# A nanobody against UPF0122 protein DBX62_10290

The target was the UPF0122 protein DBX62_10290 from Clostridia.

Target sequence: MDKRLRLGLLLDWYGALLTDRQRATLEQSLNEDCSLAEIAEREGVSRQAVRDAILRGEDQLEQYEAKLGFLARDMALIASINEMRKNSADEDMQKGLDALIERIEGNNGI

Starting nanobody, numbered sequentially along the chain: QVQLVESGGGLVQAGGSLRLSCAASGSRFIILARGWYRQAPGKQRELVAAITGRGRLIYADSVKGRFTLSRDNAKNTVYLQMNSLKPEDTAVYYCNVGTYREYWGQGTQVTVSS

Structure prediction before any mutation:
């Protein structure tokens, strides 16, 4: 999995556990409108300080995932649901699984 | 089974624009993310842009400020608007849908001439 994609998925699960400043810095690092230089200027710090804050924020998100495992559990649940959906011929079951899929693809973890 | 149909590639002059489309069809699967990857000759496939299930947008540093990913959920389609194109953007662009496994389109060639 691409590192930026993983960071985005971890932010979807754990972003609310970060301080507003930490979350904003990480979100800006993924955004099409923000370079490291622009983040540094906005925060009144060096580019290296922004890079270091991103690395620390990434490590903190990985520690939450190591302790809580919500992303890994979600991926395991998705694998099971997709297998059932693939194998089901019952239209009512398919509709129920489709509704469950839509609920999971929305934010269910906050 | 998910089928992905890409369109919008072609030849363009440096500084030009292209818009790629990827329509998804087939059986309903849970999607972790969807977007675009690219592979230039002799290079590894790299992420260009993606959107997570919650709508979080992710861009590679090399395309920030030039490329915009959007989606139309009613058409089950994602778009990549590519502006200010450079010769370095020349690659095969692949639509991707990430679930518990990866689904890939056939790829569309983008060629940026100087």
């Amino acid at each position: 999995m691409d590192k930026r994609l993983r960071l985005g998925l971890l932010l979807d699960w754990y972003g609310a556990l970060l301080t507003d400043r930490q979350r904003a810095t990480l979100e800006q690092s993924l955004n099409e409108d923000c370079s490291l230089a622009e983040i540094a200027e906005r925060e009144g710090v060096s580019r290296q300080a922004v890079r270091d804050a991103i690395l620390r924020g990434e490590d903190q998100l990985e520690q939450y995932e190591a302790k809580l495992g919500f992303l890994a559990r979600d991926m395991a649940l998705i694998a099971s649901i997709n297998e059932m959906r693939k194998n089901s011929a019952d239209e009512d079951m398919q509709k129920g699984l489709d509704a469950l899929i839509e609920r999971i693809e929305g934010n269910n973890g906050i | 089974q998910v089928q992905l149909v890409e369109s919008g590639g072609g030849l363009v002059q440096a500084g030009g624009s292209l818009r790629l489309s990827c329509a998804a069809s087939g059986s309903r699967f849970i999607i972790l993310a969807r977007g675009w990857y690219r592979q230039a000759p002799g290079k590894q496939r790299e992420l260009v842009a993606a959107i997570t299930g919650r709508g979080r947008l992710i861009y590679a540093d090399s395309v920030k400020g030039r490329f915009t990913l959007s989606r139309d959920n009613a058409k089950n389609t994602v778009y990549l608007q590519m502006n200010s194109l450079k010769p370095e953007d020349t690659a095969v662009y692949y639509c991707n849908v990430g679930t518990y496994r990866e689904y890939w389109g056939q790829g569309t060639q983008v060629t940026v001439s100087s």

Nothing here was measured in a laboratory: every structure was computed, and every effect was judged from the predicted interface.

## The CDR2 and CDR3 loops

The first candidate, Gly53Ser in the nanobody's CDR2, was predicted to bind more tightly than the starting design. Glycine had made no lasting contact, whereas serine just reached the target's Asn108 and Ile110. So light a touch explains little, though serine may also have restricted the loop's flexibility. This candidate became the parent, the design on which further substitutions were made.

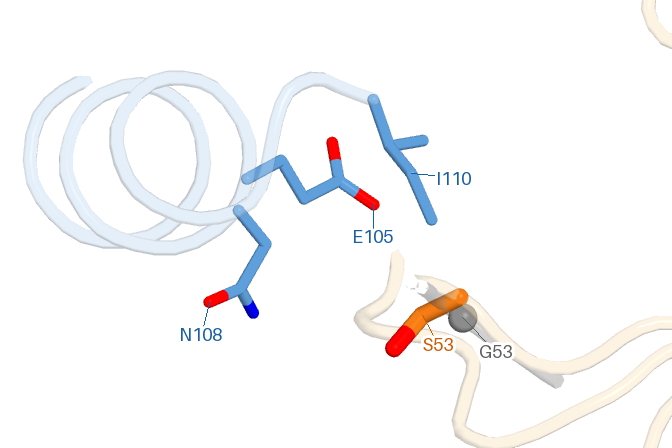
Gly53Ser near the target's Glu105, Asn108 and Ile110, with the old side chain in gray, the new in orange and target residues in blue. These views use one predicted model apiece and draw its polar contacts as dashes; the description keeps to bonds found in a majority of the models.

Ile58Val, also in CDR2, was predicted to be neutral. The shorter side chain still lay against the target's Arg4 and Leu30 but no longer reached Leu5, and elsewhere the backbone of the binder's Ile31 gained a hydrogen bond to the target's Glu105. A smaller branched hydrocarbon seemed adequate here, but the parent kept isoleucine.

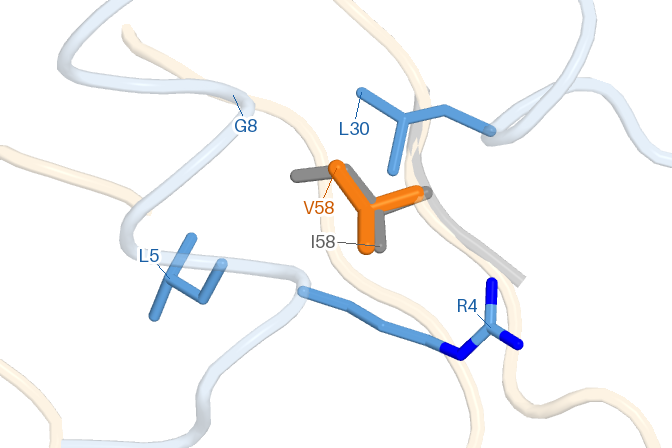
Ile58Val beside the target's Arg4, Leu5, Gly8 and Leu30.

In CDR3, Tyr100Asp was expected to enhance affinity. Tyrosine had rested against the target's Ala79; aspartate preserved that contact and added a hydrogen bond to the target's Asn82. The backbone bond from the binder's Ile31 to the target's Glu105 appeared again. A compact hydrogen-bond acceptor may suit this spot better than a bulky ring, and Asp100 joined Ser53 in the parent.

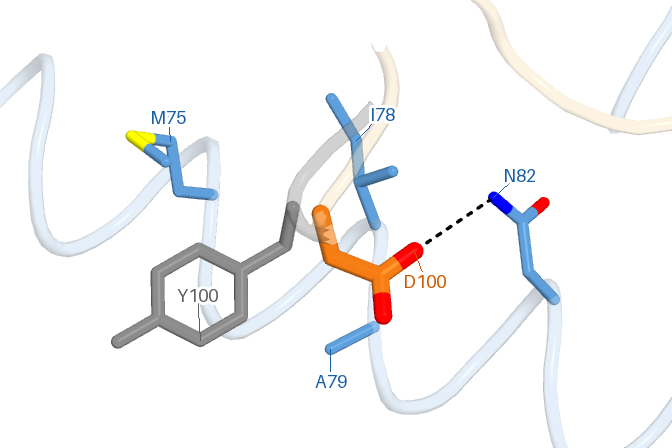
Tyr100Asp with the target's Met75, Ile78, Ala79 and Asn82.

Predicted binding was essentially unchanged by Glu102Asp, further along the nanobody's CDR3. Neither acid held a contact with the target, so shortening the side chain presumably had little to disturb. Glutamate stayed.

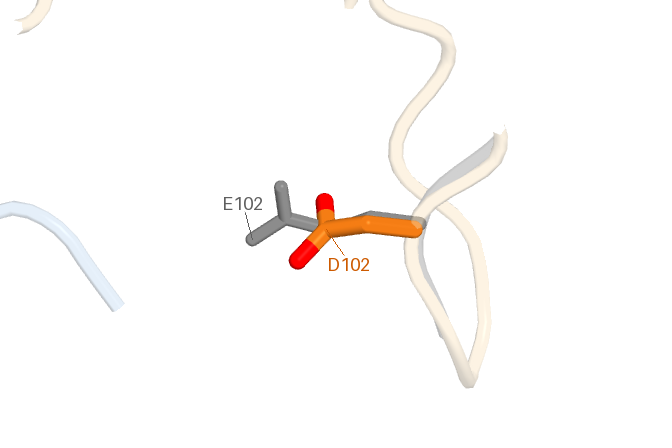
Glu102Asp, with no target residue near enough to be drawn.

Asp100Asn was predicted to impair binding and was not retained. Asparagine lost both the contact with the target's Ala79 and the hydrogen bond to Asn82, and only grazed Met75. The binder's Tyr59 also parted from the target's Asn31. Since the two side chains are almost the same size, the comparison suggested that the charged carboxylate mattered, beyond simply being smaller than tyrosine.

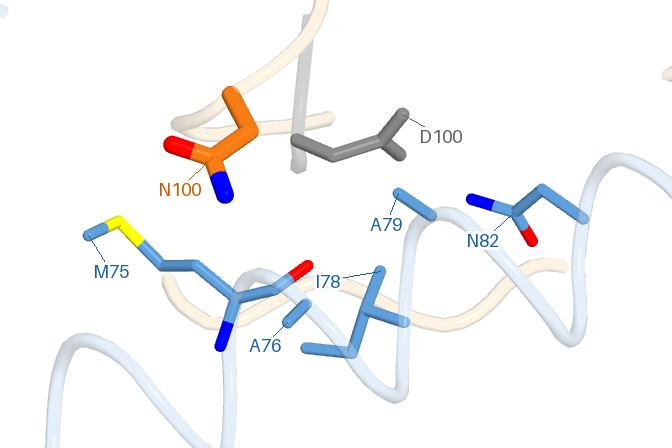
Asp100Asn among the target's Met75, Ala76, Ile78, Ala79 and Asn82.

## Around the target's acidic residues

Arg28Ile, in CDR1, was expected to reduce affinity. Arginine had lain along the target's Asp98 and Ile101 and formed salt bridges with its Glu102 and Glu105; isoleucine merely brushed Asp98 and Glu102. New contacts arose nearby, but the binder's Ile30 lost its hold on the target's Ile78, Ile81 and Asn82. This acidic surface apparently called for a long, positive side chain, and arginine remained.

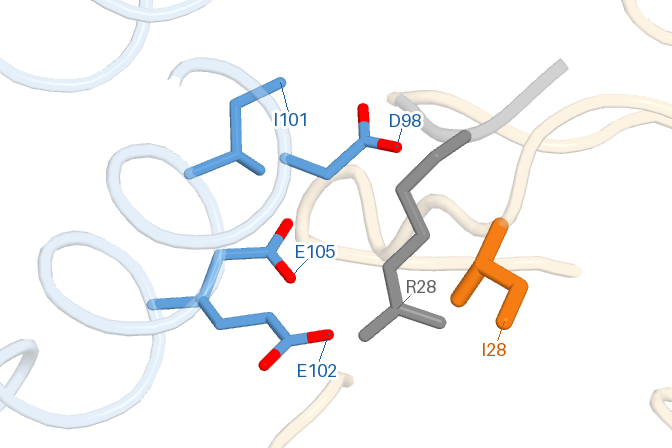
Arg28Ile facing the target's Asp98, Ile101, Glu102 and Glu105.

With Thr52Ser in CDR2, the candidate was predicted to bind much more weakly and was set aside. Serine kept threonine's hydrogen bond to the target's Asp12 but lost the contact with Leu9. Contacts shifted in CDR1 too, where the binder's Ile30 lost its backbone bond to the target's Asn82. Serine lacks only a methyl group, so that small nonpolar contact may have helped seat the whole nanobody.

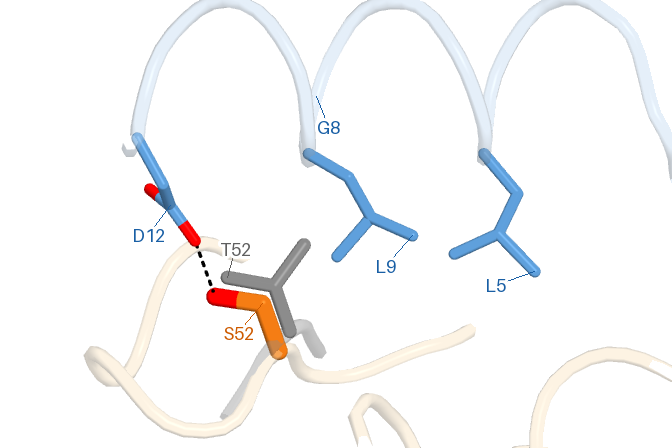
Thr52Ser next to the target's Leu5, Gly8, Leu9 and Asp12.

Thr52Asp was likewise predicted to be strongly deleterious. Aspartate held neither Leu9 nor Asp12 on the target, and the nanobody shifted, gaining some contacts while its Arg28 came away from the target's Asp98, Ile101 and Glu102. A carboxylate would plausibly be repelled by Asp12 and offer little to a leucine. Threonine, the only residue tried that satisfied both neighbors, was kept.

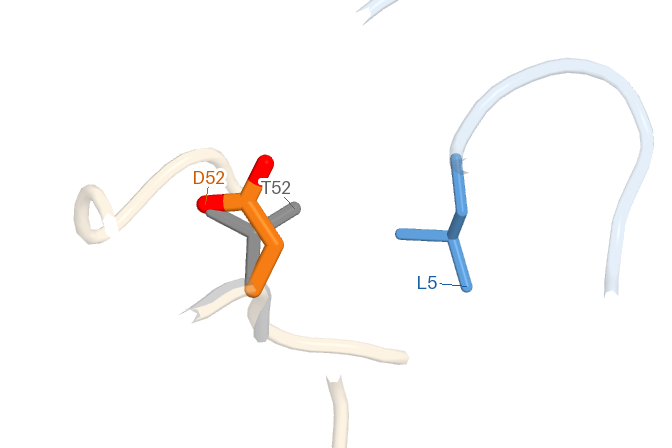
Thr52Asp with the target's Leu5, the old binder laid onto the new pose.

## CDR1 and the target's C-terminal helices

The nanobody's Ile30Leu substitution was predicted to improve binding. Like isoleucine, leucine nestled among the target's Ile78, Ile81, Ile101 and Ile104, with its backbone hydrogen-bonded to Asn82. Elsewhere, the binder's Arg28 lost its salt bridge to the target's Glu102, and the binder's Ile31 let go of the target's Glu105 and Ile110. The contacts therefore did not explain the gain, although leucine's different branching may have fitted the hydrophobic cluster better. The new parent carried Leu30, Ser53 and Asp100.

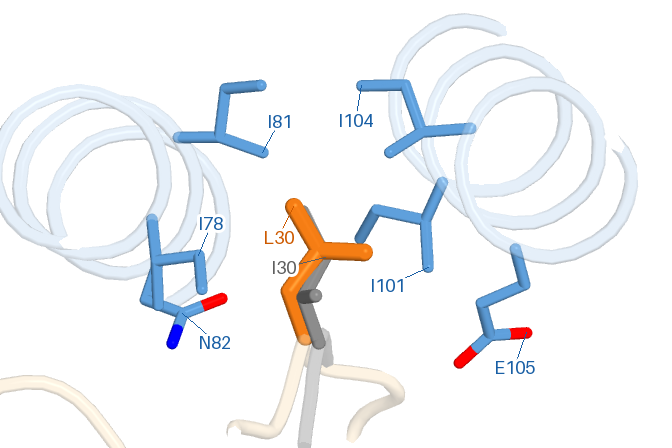
Ile30Leu amid the target's Ile78, Ile81, Asn82, Ile101, Ile104 and Glu105.

Next door, Phe29Leu made no appreciable difference to predicted affinity. The ring had only skimmed the target's Asn82, Ile101 and Glu105. Leucine settled against Asn82, while the binder's Arg28 and Arg54 lost contact with the target's Asp98 and Asn108, respectively. An aromatic ring seemed unnecessary here, but with nothing gained overall, phenylalanine stayed.

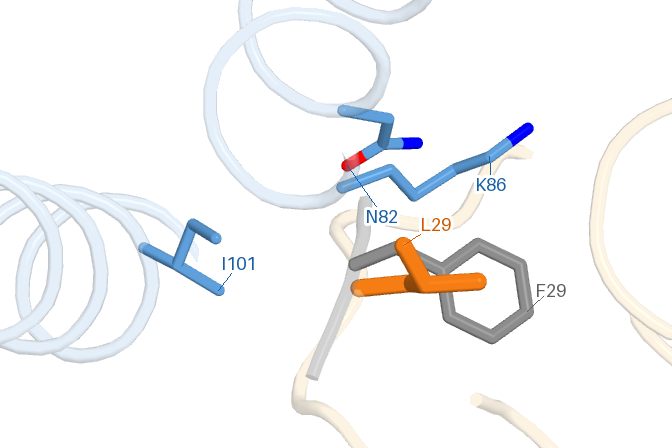
Phe29Leu near the target's Asn82, Lys86 and Ile101.

## CDR2 and the edge of CDR1

Tyr59Pro, in CDR2, was expected to reduce affinity sharply and was rejected. Tyrosine had made a backbone-to-backbone hydrogen bond with the target's Leu30, whereas proline had only glancing contact with the target's Arg4, Leu30 and Asn31. Proline has no amide hydrogen and constrains the chain, either of which could disrupt such a pairing. Farther off, the binder's own Leu30 lost its contacts with the target's Ile81 and Asn82.

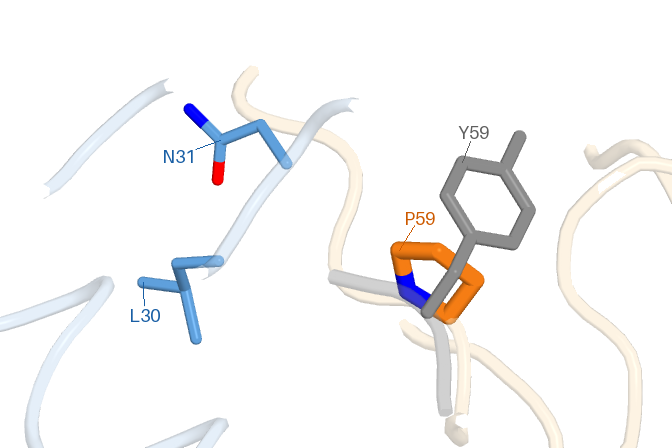
Tyr59Pro beside the target's Leu30 and Asn31.

The Arg56Ile candidate was predicted to bind more weakly than the parent. This CDR2 arginine had lain across the target's Gly8 and Leu11, hydrogen-bonded to the Gly8 backbone and formed salt bridges with Asp12 and Glu27. Isoleucine retained only Leu11, and the framework's Asp61 also lost its salt bridge to the target's Arg4. A hydrocarbon could evidently replace part of arginine's stem but not its charged tip, so arginine was kept.

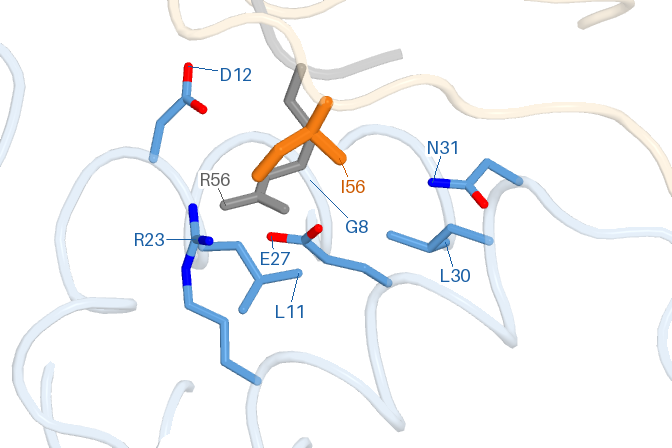
Arg56Ile with the target's Gly8, Leu11, Asp12, Arg23, Glu27, Leu30 and Asn31.

Ile58Gln was predicted to impair binding severely and went no further. Isoleucine had leaned on the target's Arg4 and Leu5; glutamine still touched Leu5 and formed hydrogen bonds to the backbone of both. However, the binder's Arg54 lost its bond to the backbone of the target's Asp12, and the binder's Leu30 drew away from the target's Ile81. Given that valine was tolerated, the position seemed to favor a branched nonpolar residue over extra hydrogen bonds.

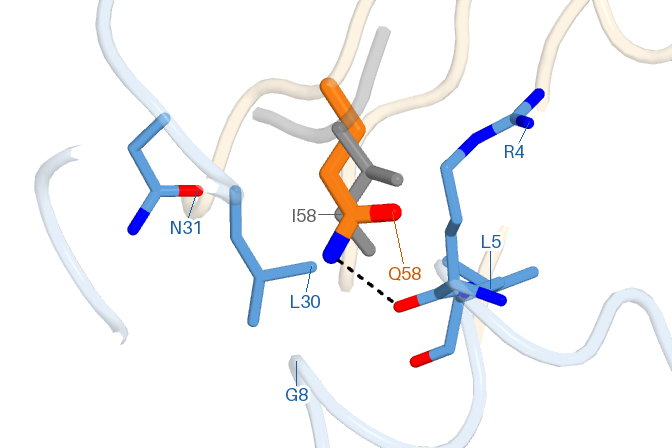
Ile58Gln against the target's Arg4, Leu5, Gly8, Leu30 and Asn31.

At the edge of CDR1, Ser27Gly was predicted to be neutral. Serine had only just reached the target's Arg85, and glycine made no persistent contact, so there was probably little to lose. The parent retained serine.

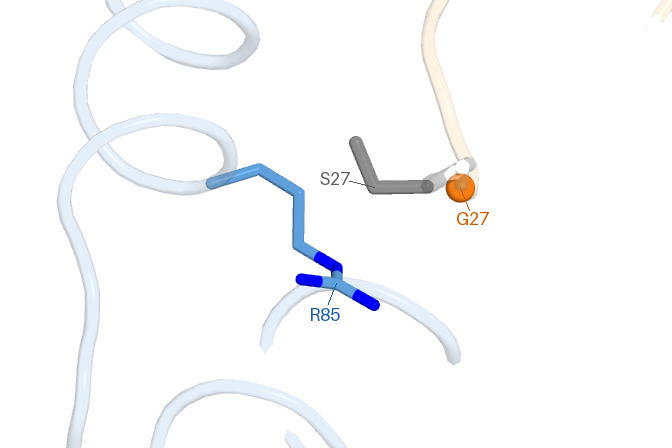
Ser27Gly near the target's Arg85.

Back in CDR2, Tyr59Phe was predicted to be deleterious. Phenylalanine preserved the backbone pairing with the target's Leu30, added a backbone hydrogen bond to Arg4 and touched Glu32. The binder's Lys64 and Gly65 also engaged the target's Glu32, while its Ala33 left the target's Leu5. These mostly added contacts did not account for the decline, and the role of the missing hydroxyl remained unclear. Tyrosine stayed.

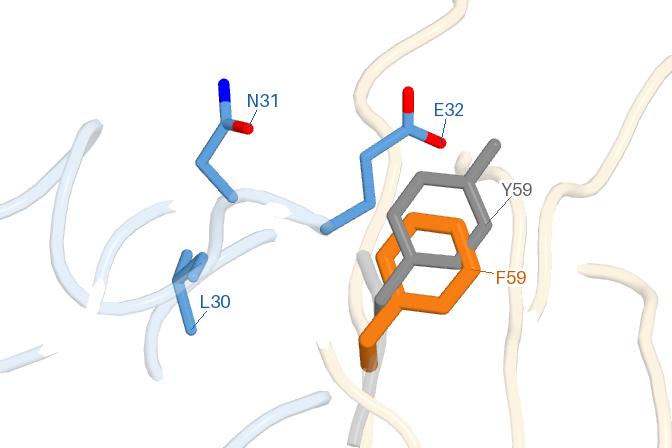
Tyr59Phe with the target's Leu30, Asn31 and Glu32.

Tyr59Leu was expected to cause a large drop in affinity and was also discarded. Leucine lost the backbone pairing and only brushed the target's Arg4, Leu30 and Asn31, while the binder's Leu30 lost touch with the target's Ile81. Because leucine has an amide hydrogen, the lack of one could not be the common explanation for it and proline. More likely, an aromatic ring helped position the backbone, with tyrosine preferred over phenylalanine.

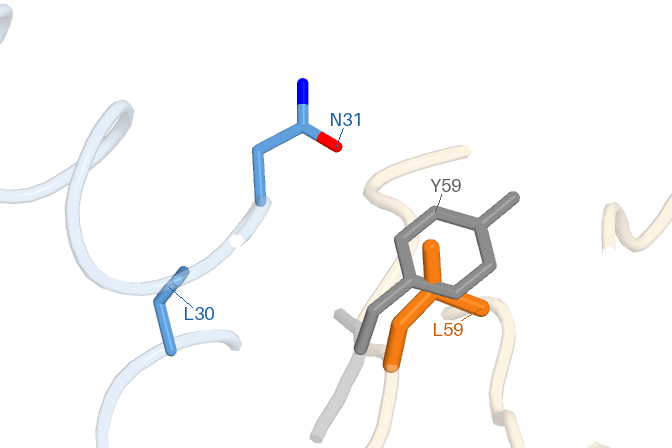
Tyr59Leu alongside the target's Leu30 and Asn31.

Arg56Gln was predicted to weaken binding. Glutamine lay against the target's Gly8 and Leu30, but gave up the Leu11 contact, the bond to the Gly8 backbone and the salt bridges with Asp12 and Glu27. Neither a polar nor a nonpolar uncharged residue had matched arginine, which pointed to the value of its charge and reach. The parent was unchanged.

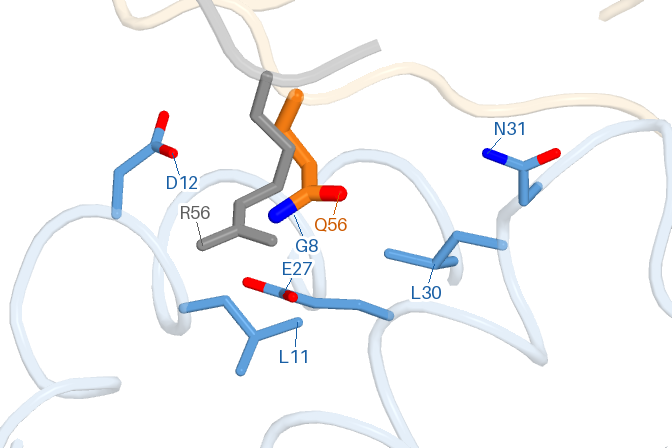
Arg56Gln with the target's Gly8, Leu11, Asp12, Glu27, Leu30 and Asn31.

The neighboring substitution Leu57Lys was also expected to reduce affinity, so leucine stayed. Its backbone had hydrogen-bonded to the target's Asn31, which lysine scarcely contacted. The binder's Arg54 lost its bond to the target's Asp12 backbone, and the binder's Leu30 slipped from the target's Ile81 and Asn82. As the bond lost at position 57 involved the main chain, the effect was perhaps indirect, through the shape of CDR2.

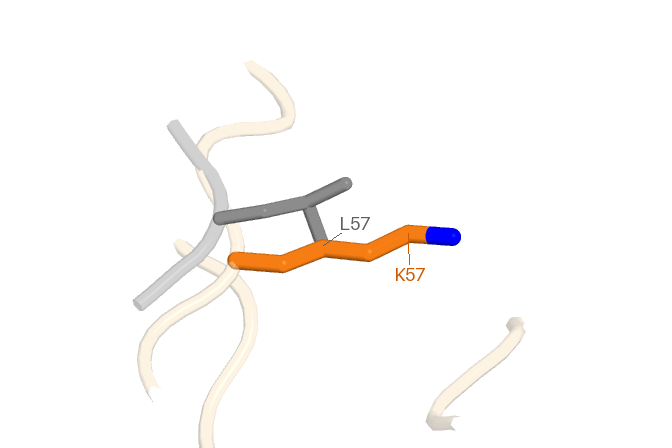
Leu57Lys, with no target residue within drawing range.

Ile31Met, in CDR1, was predicted to impair binding and was not adopted. Isoleucine had made only faint contact with the target's Ile78, and methionine's contact with Glu105 was equally faint. The clearer changes were next door, where the binder's Leu30 lost the target's Ile81 and Ile104, and its Arg28 lost the target's Asp98. The branched isoleucine may have braced the loop so that those residues could engage.

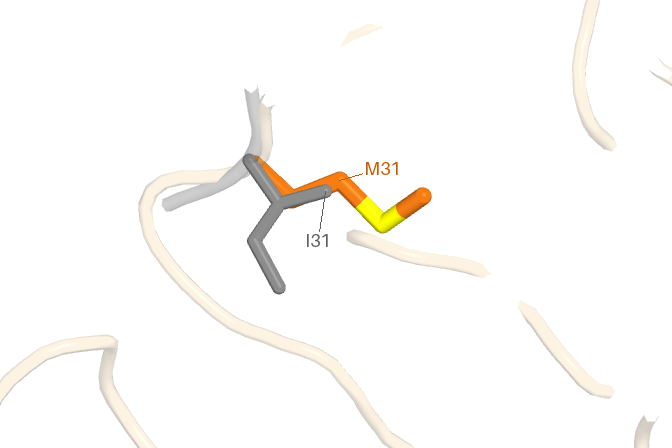
Ile31Met, shown without target residues because none lay close enough.

## The whole interface

The best design overall combined Ile30Leu, Gly53Ser and Tyr100Asp. It was predicted to bind far more tightly than the starting nanobody, and its interface was modelled with confidence.

Final sequence: QVQLVESGGGLVQAGGSLRLSCAASGSRFLILARGWYRQAPGKQRELVAAITSRGRLIYADSVKGRFTLSRDNAKNTVYLQMNSLKPEDTAVYYCNVGTDREYWGQGTQVTVSS

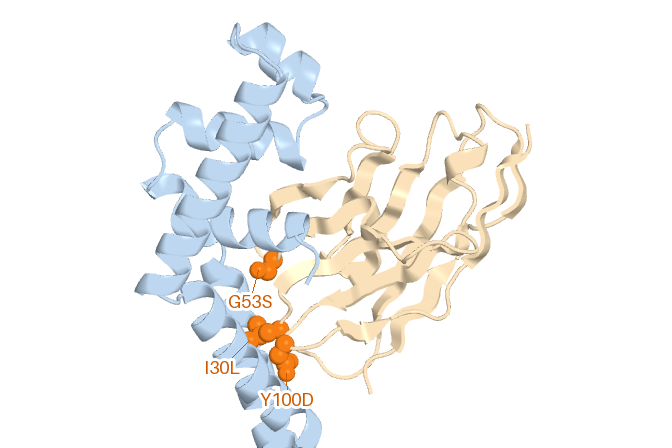
The final complex, with the target in pale blue, the binder in pale orange and side chains that differ from the start as orange spheres.

On the target's C-terminal helices, the predictions favored a hydrophobic residue at binder position 30, leucine over isoleucine, set among the target's Ile78, Ile81, Ile101 and Ile104. Beside it, they favored arginine at 28 for the acidic surface around the target's Glu105, and isoleucine at 31, probably as a support. Aspartate was preferred at binder position 100, against the target's Ala79, although its hydrogen bond to Asn82 was absent from the final model.

On the target's N-terminal helices, the predictions favored threonine at binder position 52 to meet both Leu9 and Asp12, arginine at 56 to pair with Asp12 and Glu27, and isoleucine or valine at 58 near Arg4. They also favored the binder's Leu57 and Tyr59, whose backbones bonded to the target's Asn31 and Leu30, and serine over glycine at 53. The binder's Leu32, Ala33, Leu47, Arg54, Asp61 and Lys64 contacted the target too, but were never varied.

Binder positions 27, 29 and 102 tolerated the modest substitutions tried. The predictions argued against removing the positive charge at 28 or 56, and most strongly against serine or aspartate at 52, a polar residue like glutamine at 58, and loss of the aromatic ring at 59.